Reshaping a minibinder against a bacterial nucleoside phosphorylase

An arginine stands out on one strand of bacterial pyrimidine/purine nucleoside phosphorylase, a long, charged side chain at a site that also holds several phenylalanines. This enzyme was the target for a helical minibinder of 90 residues. All structures and binding outcomes described here were computed, and none came from an experiment.

Target sequence: MSDKFDNVSVGKKANVFFDGKCVSHSVFFPDGSRKTVGVILPGSQLTFNVGAPELMEITSGTCDVKIAGEAAFKTYTAGTSFKVAENGSFDIHAKDEVNYVCSFG

Starting binder sequence: ESLEARLDRAMRELNALRRRAAAAGAPKPAINVYDEIMEKLNMAGGQRIHDLRRAGLSEEEIERALRRDREFRRKLRELREEVARLRRLQ

In silico complex, binder last:
Amino acid sequence: MSDKFDNVSVGKKANVFFDGKCVSHSVFFPDGSRKTVGVILPGSQLTFNVGAPELMEITSGTCDVKIAGEAAFKTYTAGTSFKVAENGSFDIHAKDEVNYVCSFG
Amino acid sequence: ESLEARLDRAMRELNALRRRAAAAGAPKPAINVYDEIMEKLNMAGGQRIHDLRRAGLSEEEIERALRRDREFRRKLRELREEVARLRRLQ
Repeated sequence: MSDKFDNVSVGKKANVFFDGKCVSHSVFFPDGSRKTVGVILPGSQLTFNVGAPELMEITSGTCDVKIAGEAAFKTYTAGTSFKVAENGSFDIHAKDEVNYVCSFG
Repeated sequence: ESLEARLDRAMRELNALRRRAAAAGAPKPAINVYDEIMEKLNMAGGQRIHDLRRAGLSEEEIERALRRDREFRRKLRELREEVARLRRLQ
């Protein structure tokens, strides 16, 4: 996976979650689609509720993730990903600085 | 109806509207609006409720805290109005 997106627009205003423990920016592609690129600070333990299905791709760091309805946390590192169903949720525990790309739909 | 239930209902309605718009062939920029409003609902409500639960509050205590929180109630009202506007556009 490339370290960069080419030919995109970036939303200047950050999306700030959990009092700054998670921060992302929207990235808009030529086909009109949107992703977010973000960071979760070390030691954060966050719960995200989703609307549309999401693909979470971990690009750096290590986190433990429990998807609602599953029995246990699983570890994710750079190059791994998980999907969250429509109207689902997940708990994410960042062991260090975790970077990610989130896709919707 | 509790405020938490009201938030949940707004999120479910928003996602249903998104599905209908996508099925009708709405362009991706229009679909993005639904996802951005969902993020705002999470920022305004879901994260607040999460924090209160982690602090040990019961569901009854959470409801009381949300009803006393003027900023939460204002944001929820505004976002529900945005969802209503999207519903009318369909």

In each round, a script made one swap in the current lead, meaning the best design up to that point.

Round 1 made the swap H50->Q in the binder's third helix, where histidine had rested against target T47 and hydrogen-bonded to it. The prediction was that this strengthened binding, and the variant became the current lead. Q50 still lay against T47, but the hydrogen bond now came from binder R54, while binder N15 stopped leaning on target E86. Glutamine may have helped by giving R54 better access to the threonine.

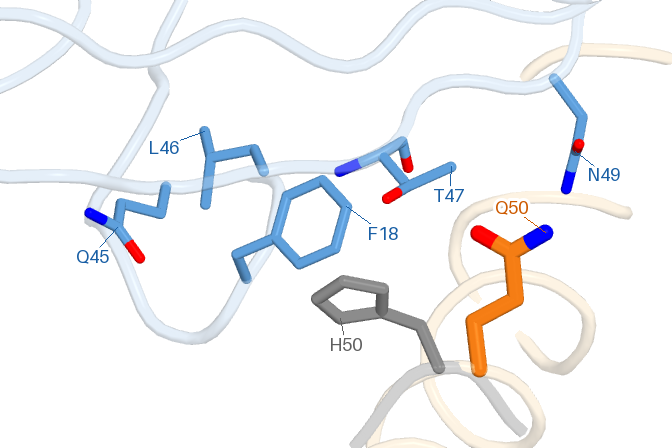
H50->Q beside target T47 and N49, with the old side chain in gray, the new one in orange and target residues in blue. The close-ups each come from a single predicted structure, whose polar contacts are dashed; the text counts only contacts that most of the models share.

Round 2 tried N42->D in the second helix, where asparagine had hydrogen-bonded to the backbone of target N49. Predicted binding went sharply down against the current lead, and the swap was dropped. The variant could not be placed reliably on the target. Aspartate has nearly the same shape but cannot donate a side-chain hydrogen bond, so it may have pointed a negative charge at a backbone oxygen.

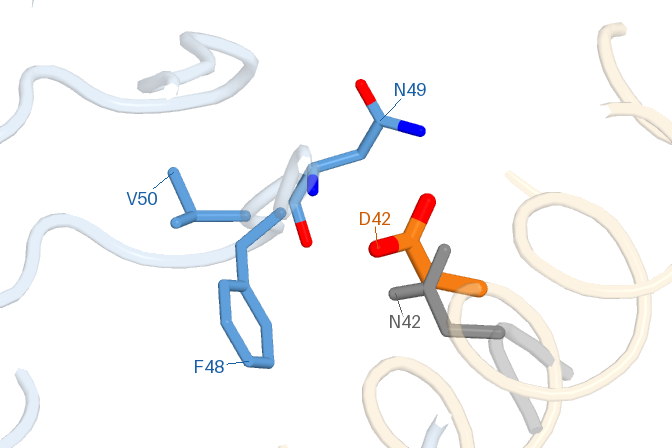
N42->D laid onto the earlier design's pose, near target F48, N49 and V50.

Round 3 modified the binder through E39->L, replacing a second-helix glutamate that formed a salt bridge with target R34. Modelled affinity fell, so E39 stayed. The leucine settled against target F17, but that nonpolar contact apparently did not repay the loss of the charge pair.

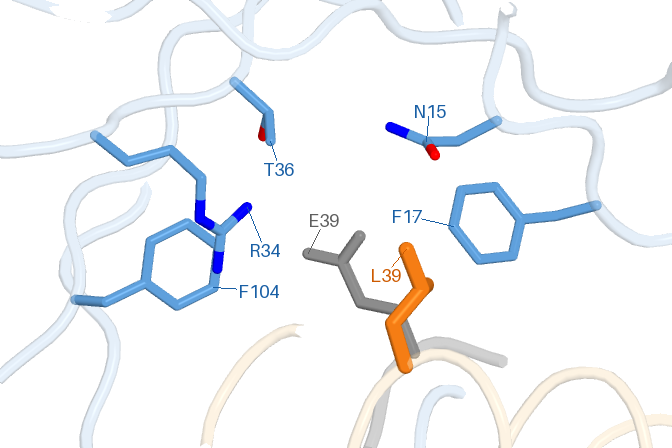
E39->L among target F17, R34, T36 and F104.

Round 4 brought K28->R to the second helix, where lysine had lain along target G32 and S33. Computed binding after the swap was worse than that of the current lead, which kept its lysine. Arginine held both contacts and added a salt bridge with target D31, so the contacts did not explain the decline.

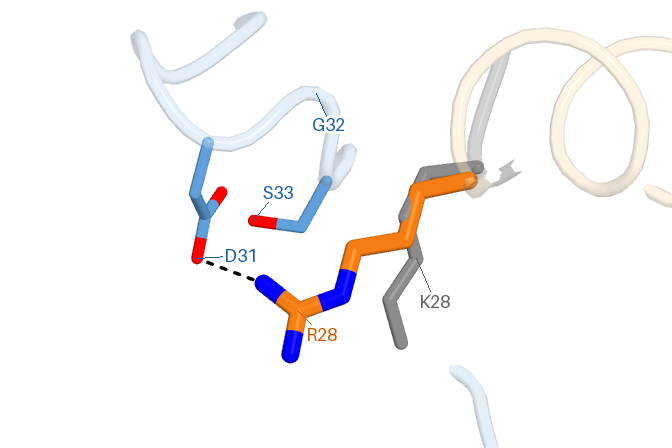
K28->R next to target D31, G32 and S33.

Round 5 tested D51->F at a third-helix aspartate that only grazed target F18. With this swap, predicted binding came out far weaker than for the current lead, and it was set aside. No dependable bound arrangement emerged. Neighboring aromatic rings can pair well, but this one may have lacked room, or the aspartate's charge may have mattered.

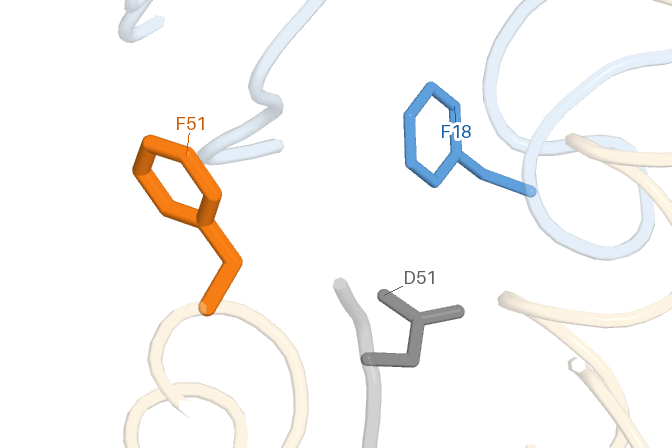
D51->F superimposed on the earlier design's pose, beside target F18.

Round 6 made M38->Y in the second helix, where methionine had touched target G51. The variant was predicted to bind more strongly and became the current lead. Tyrosine covered both V50 and G51 of the target and hydrogen-bonded to the V50 backbone. Elsewhere, binder R18 gained a hydrogen bond to the backbone of target G105, and binder D35 eased away from target F104. Glycine leaves the main chain exposed, which probably suited a flat ring with a polar tip.

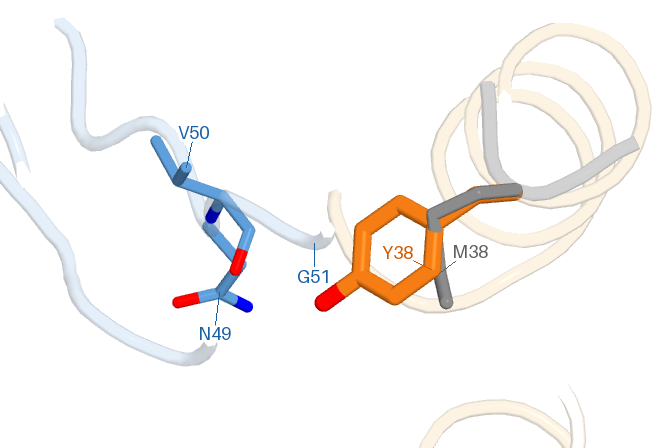
M38->Y alongside target N49, V50 and G51.

Round 7 tried D35->Y on the same helix, where aspartate made only glancing contact with target R34, A52 and F104. The calculation suggested that this greatly weakened binding, and D35 was retained. Tyrosine did press against A52 and F104. However, binder R18 and Q47 lost their hydrogen bonds to the backbones of target G105 and F18, and binder M43 lost touch with target V16. The ring may have made its own contacts by nudging the rest of the binder out of place.

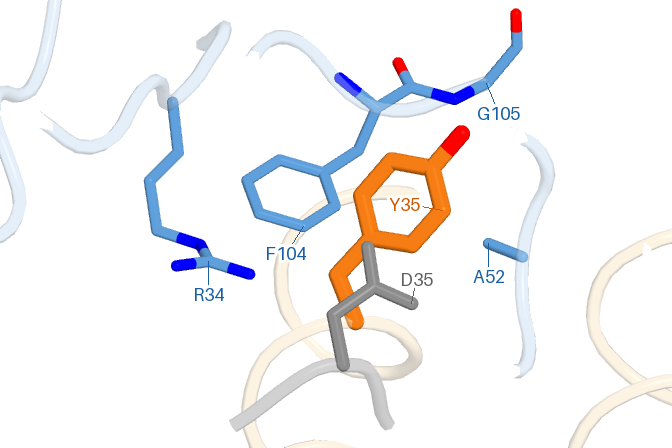
D35->Y with target R34, A52, F104 and G105.

Round 8 introduced N32->Q in the second helix, where asparagine had hydrogen-bonded to the backbone of target G32 and leaned on target R34. Computed binding was far down against the current lead, so the swap was discarded. The model found no convincing way to seat the variant. Glutamine carries the same amide one carbon farther out, which suggests that reach mattered here.

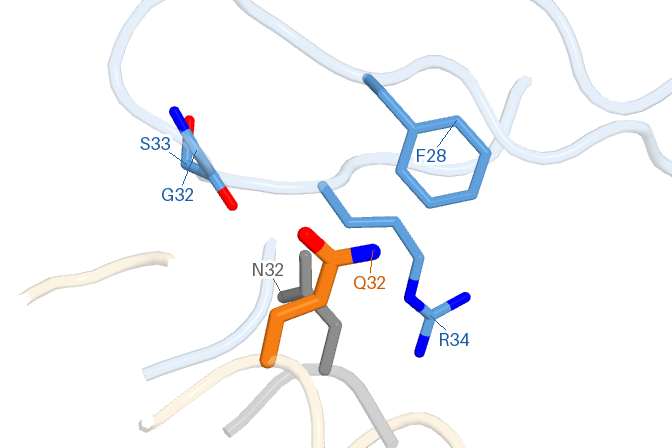
N32->Q near target G32, S33 and R34.

Round 9 altered the third helix through R54->L, at the arginine that hydrogen-bonded to target T47. Predicted affinity fell, and the current lead stood. Leucine made no lasting contact with the target. Binder Q50 picked up a hydrogen bond to the T47 backbone, but binder N42 lost its bond to the backbone of target N49. Leucine was probably too short and too nonpolar to stand in for arginine.

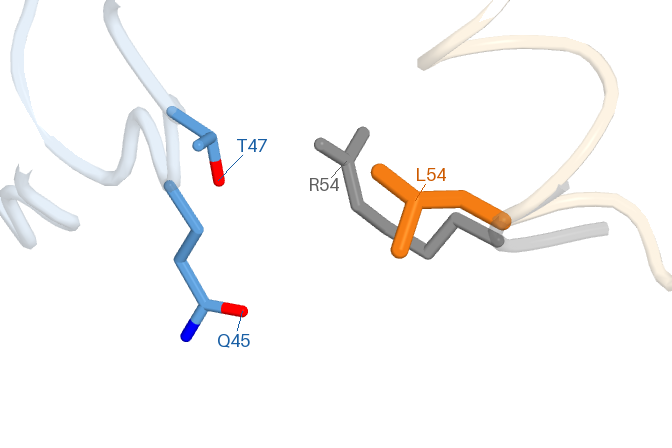
R54->L with target Q45 and T47.

Round 10 returned to the binder aspartate that brushed target R34, A52 and F104, this time with D35->R. Modelled binding was much worse than that of the current lead, and the swap was rejected. The variant's position on the target was uncertain. Repulsion from R34 was plausible, but since tyrosine had also fared badly, added bulk or the loss of negative charge offered a more general explanation.

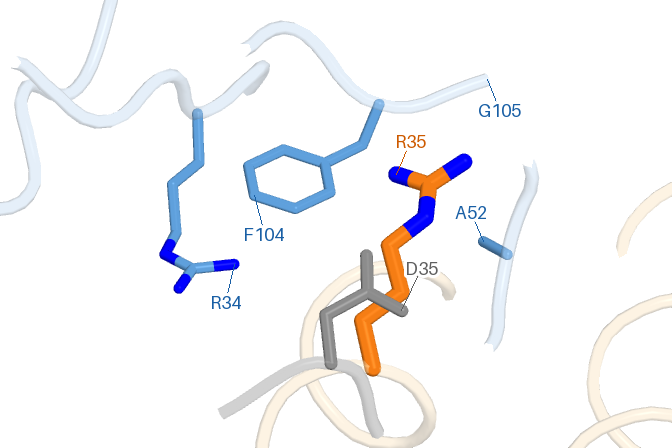
D35->R among target R34, A52, F104 and G105.

Round 11 tested Q47->W in the third helix, where glutamine had nestled against target F17 and F18 and hydrogen-bonded to the F18 backbone. With tryptophan, computed binding came out far weaker, so Q47 remained. No trustworthy complex was obtained. Although its neighbors were aromatic, the position seemed to need a slim side chain that could bring a polar group to the main chain.

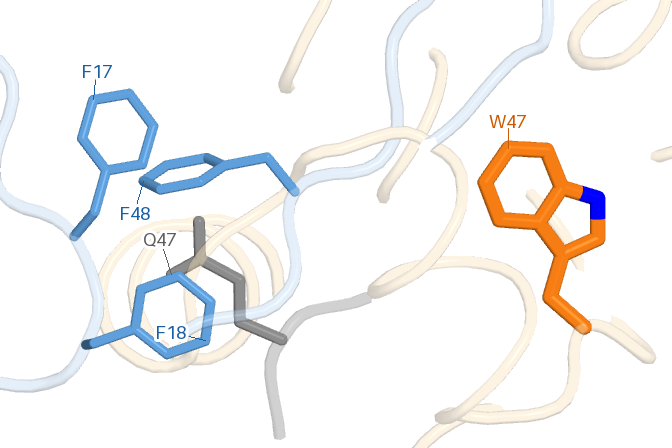
Q47->W laid onto the earlier design's pose, with target F17, F18 and F48.

Round 12 made R18->N in the first helix, where arginine had lain against target A52 and hydrogen-bonded to the backbone of target G105. The variant was expected to bind much less strongly and was not kept. Asparagine scarcely reached A52, and a new salt bridge between binder E36 and target R34 did not compensate. The longer side chain was probably needed to span the gap.

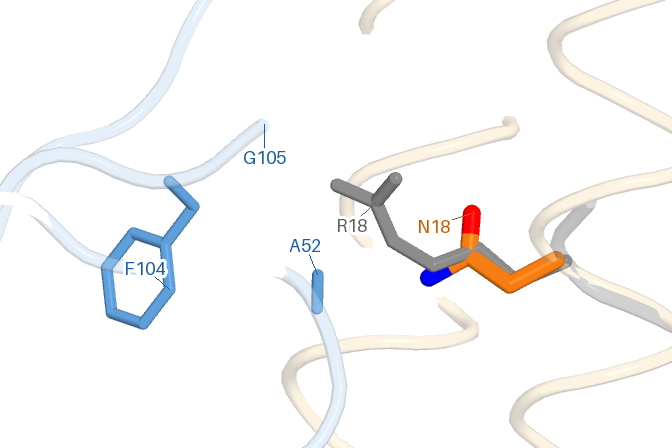
R18->N near target A52, F104 and G105.

Round 13 tried M43->R at a second-helix methionine that rested on target N15, V16 and F17. The prediction was that this severely weakened binding, and methionine stayed. The variant had no well-defined placement. A likely reason was the cost of burying a charge where a flexible, nonpolar side chain had fitted.

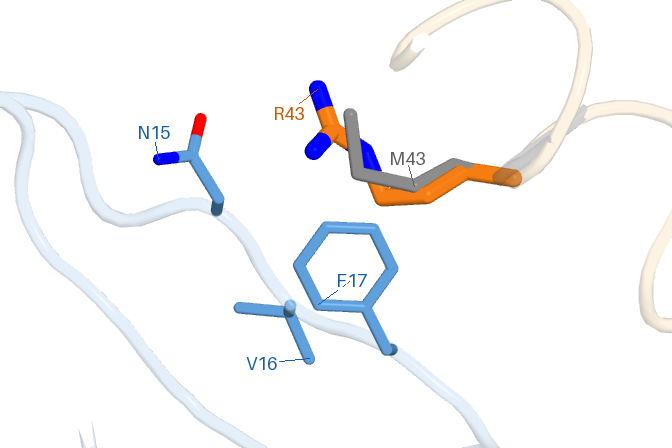
M43->R superimposed on the earlier design's pose, beside target N15, V16 and F17.

Round 14 applied R54->M to the binder arginine that hydrogen-bonded to target T47. Modelled binding went down against the current lead, which again kept R54. Methionine found no stable partner, and the hydrogen bonds from binder R18 to target G105 and from binder Q50 to target N49 disappeared. Taken with the leucine result, this suggested that the position needed arginine's polar end.

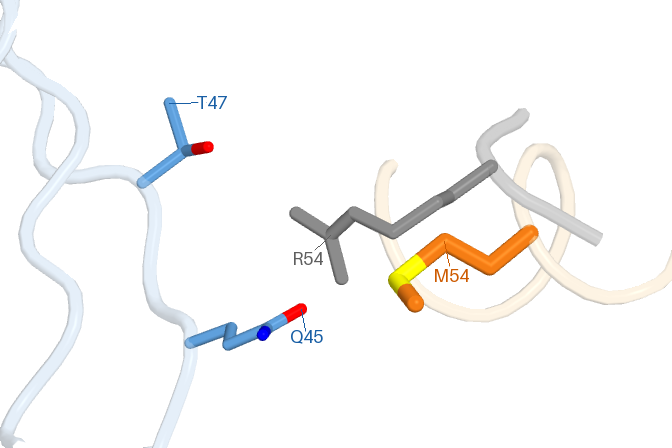
R54->M beside target Q45 and T47.

Round 15 changed the second helix through E36->M, where glutamate had lain against target R34 without forming a salt bridge. Predicted affinity rose, and the variant became the current lead. Methionine kept the R34 contact and also reached target F28. Binder N15 and Y38 gained contacts with target N87 and N49 respectively, while binder R18 gave up its hydrogen bond to target G105. A nonpolar chain probably suited both the phenylalanine ring and the hydrocarbon stem of R34.

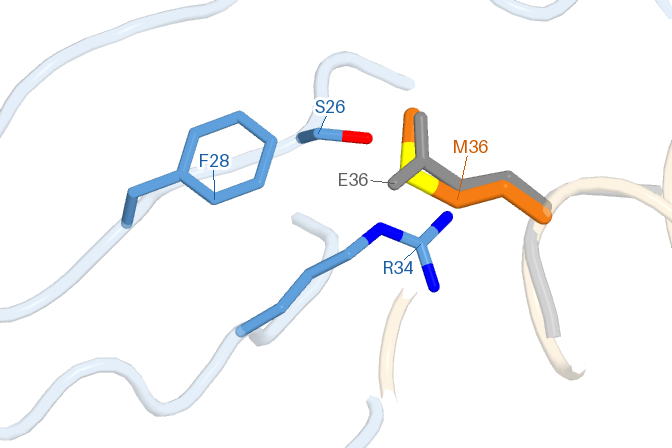
E36->M with target S26, F28 and R34.

Round 16 made N32->D at the binder asparagine that hydrogen-bonded to the backbone of target G32 and touched target R34. Computed binding after the swap was far worse than that of the current lead, so N32 was retained. Aspartate still touched R34 but bonded to its backbone instead of that of G32. Binder K28 lost its packing against target D31 and G32, as did binder Y38 against target N49. Together with the glutamine result, this implied a need for both asparagine's length and its hydrogen-bond donor.

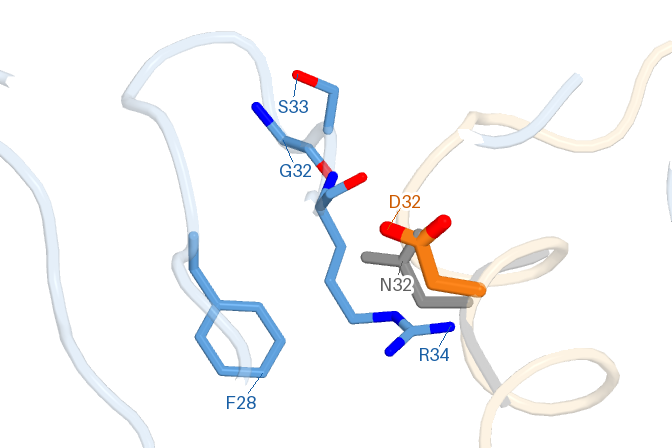
N32->D among target F28, G32, S33 and R34.

Round 17 tested Y38->A at the binder tyrosine that spread over target N49, V50 and G51 and hydrogen-bonded to the V50 backbone. With alanine, predicted binding came out weaker, and tyrosine stayed. Alanine only skimmed G51. Binder N42 traded a hydrogen bond with target N49 for simple packing, binder N15 lost its packing against target N87, and binder R54 lost a hydrogen bond to the backbone of target Q45. Tyrosine had now outdone both methionine and alanine, perhaps because it also steadied the surrounding interface.

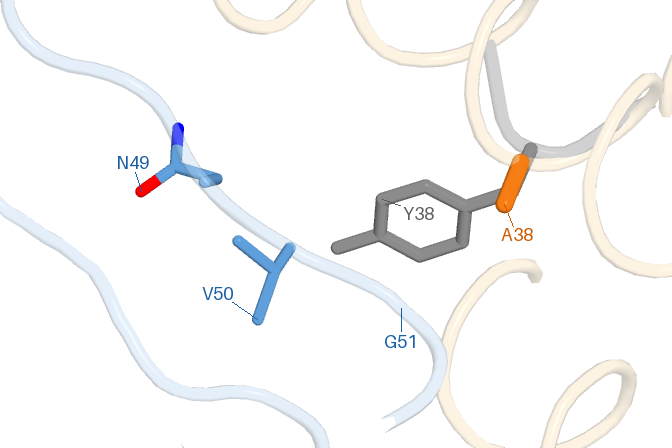
Y38->A next to target N49, V50 and G51.

The best design overall was the one from round 15, which carried H50->Q, M38->Y and E36->M and was predicted to bind far better than the starting binder.

Final binder sequence: ESLEARLDRAMRELNALRRRAAAAGAPKPAINVYDMIYEKLNMAGGQRIQDLRRAGLSEEEIERALRRDREFRRKLRELREEVARLRRLQ

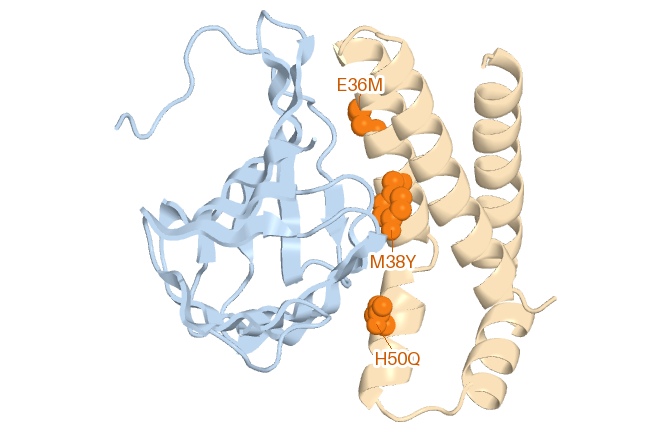
The whole final complex, with the target in pale blue, the binder in pale orange and the side chains changed by H50->Q, M38->Y and E36->M as orange spheres.

Against this target, the predictions favored a binder that met exposed backbone with polar side chains of matching reach: N32 for target G32, Y38 for target V50, N42 for target N49 and Q47 for target F18. They preferred flexible, nonpolar side chains at two positions, with binder M36 against target F28 and R34, and binder M43 against target N15, V16 and F17. Target R34 was thus best served by a nonpolar neighbor together with an acidic partner, binder E39. Toward the edges, they favored binder Q50 and R54 around target T47, the long binder R18 at target A52, and lysine over arginine at binder position 28. Binder N15 and R19 also engaged the target around E86, although neither was varied.

The predictions argued against placing bulky side chains at binder positions 35, 47 and 51, adding charge at 32, 42 and 43, lengthening the amide at 32, shortening the side chains at 18 and 38, and making 39 or 54 nonpolar. They favored new contacts mainly where the network of hydrogen bonds to the target's backbone stayed largely intact.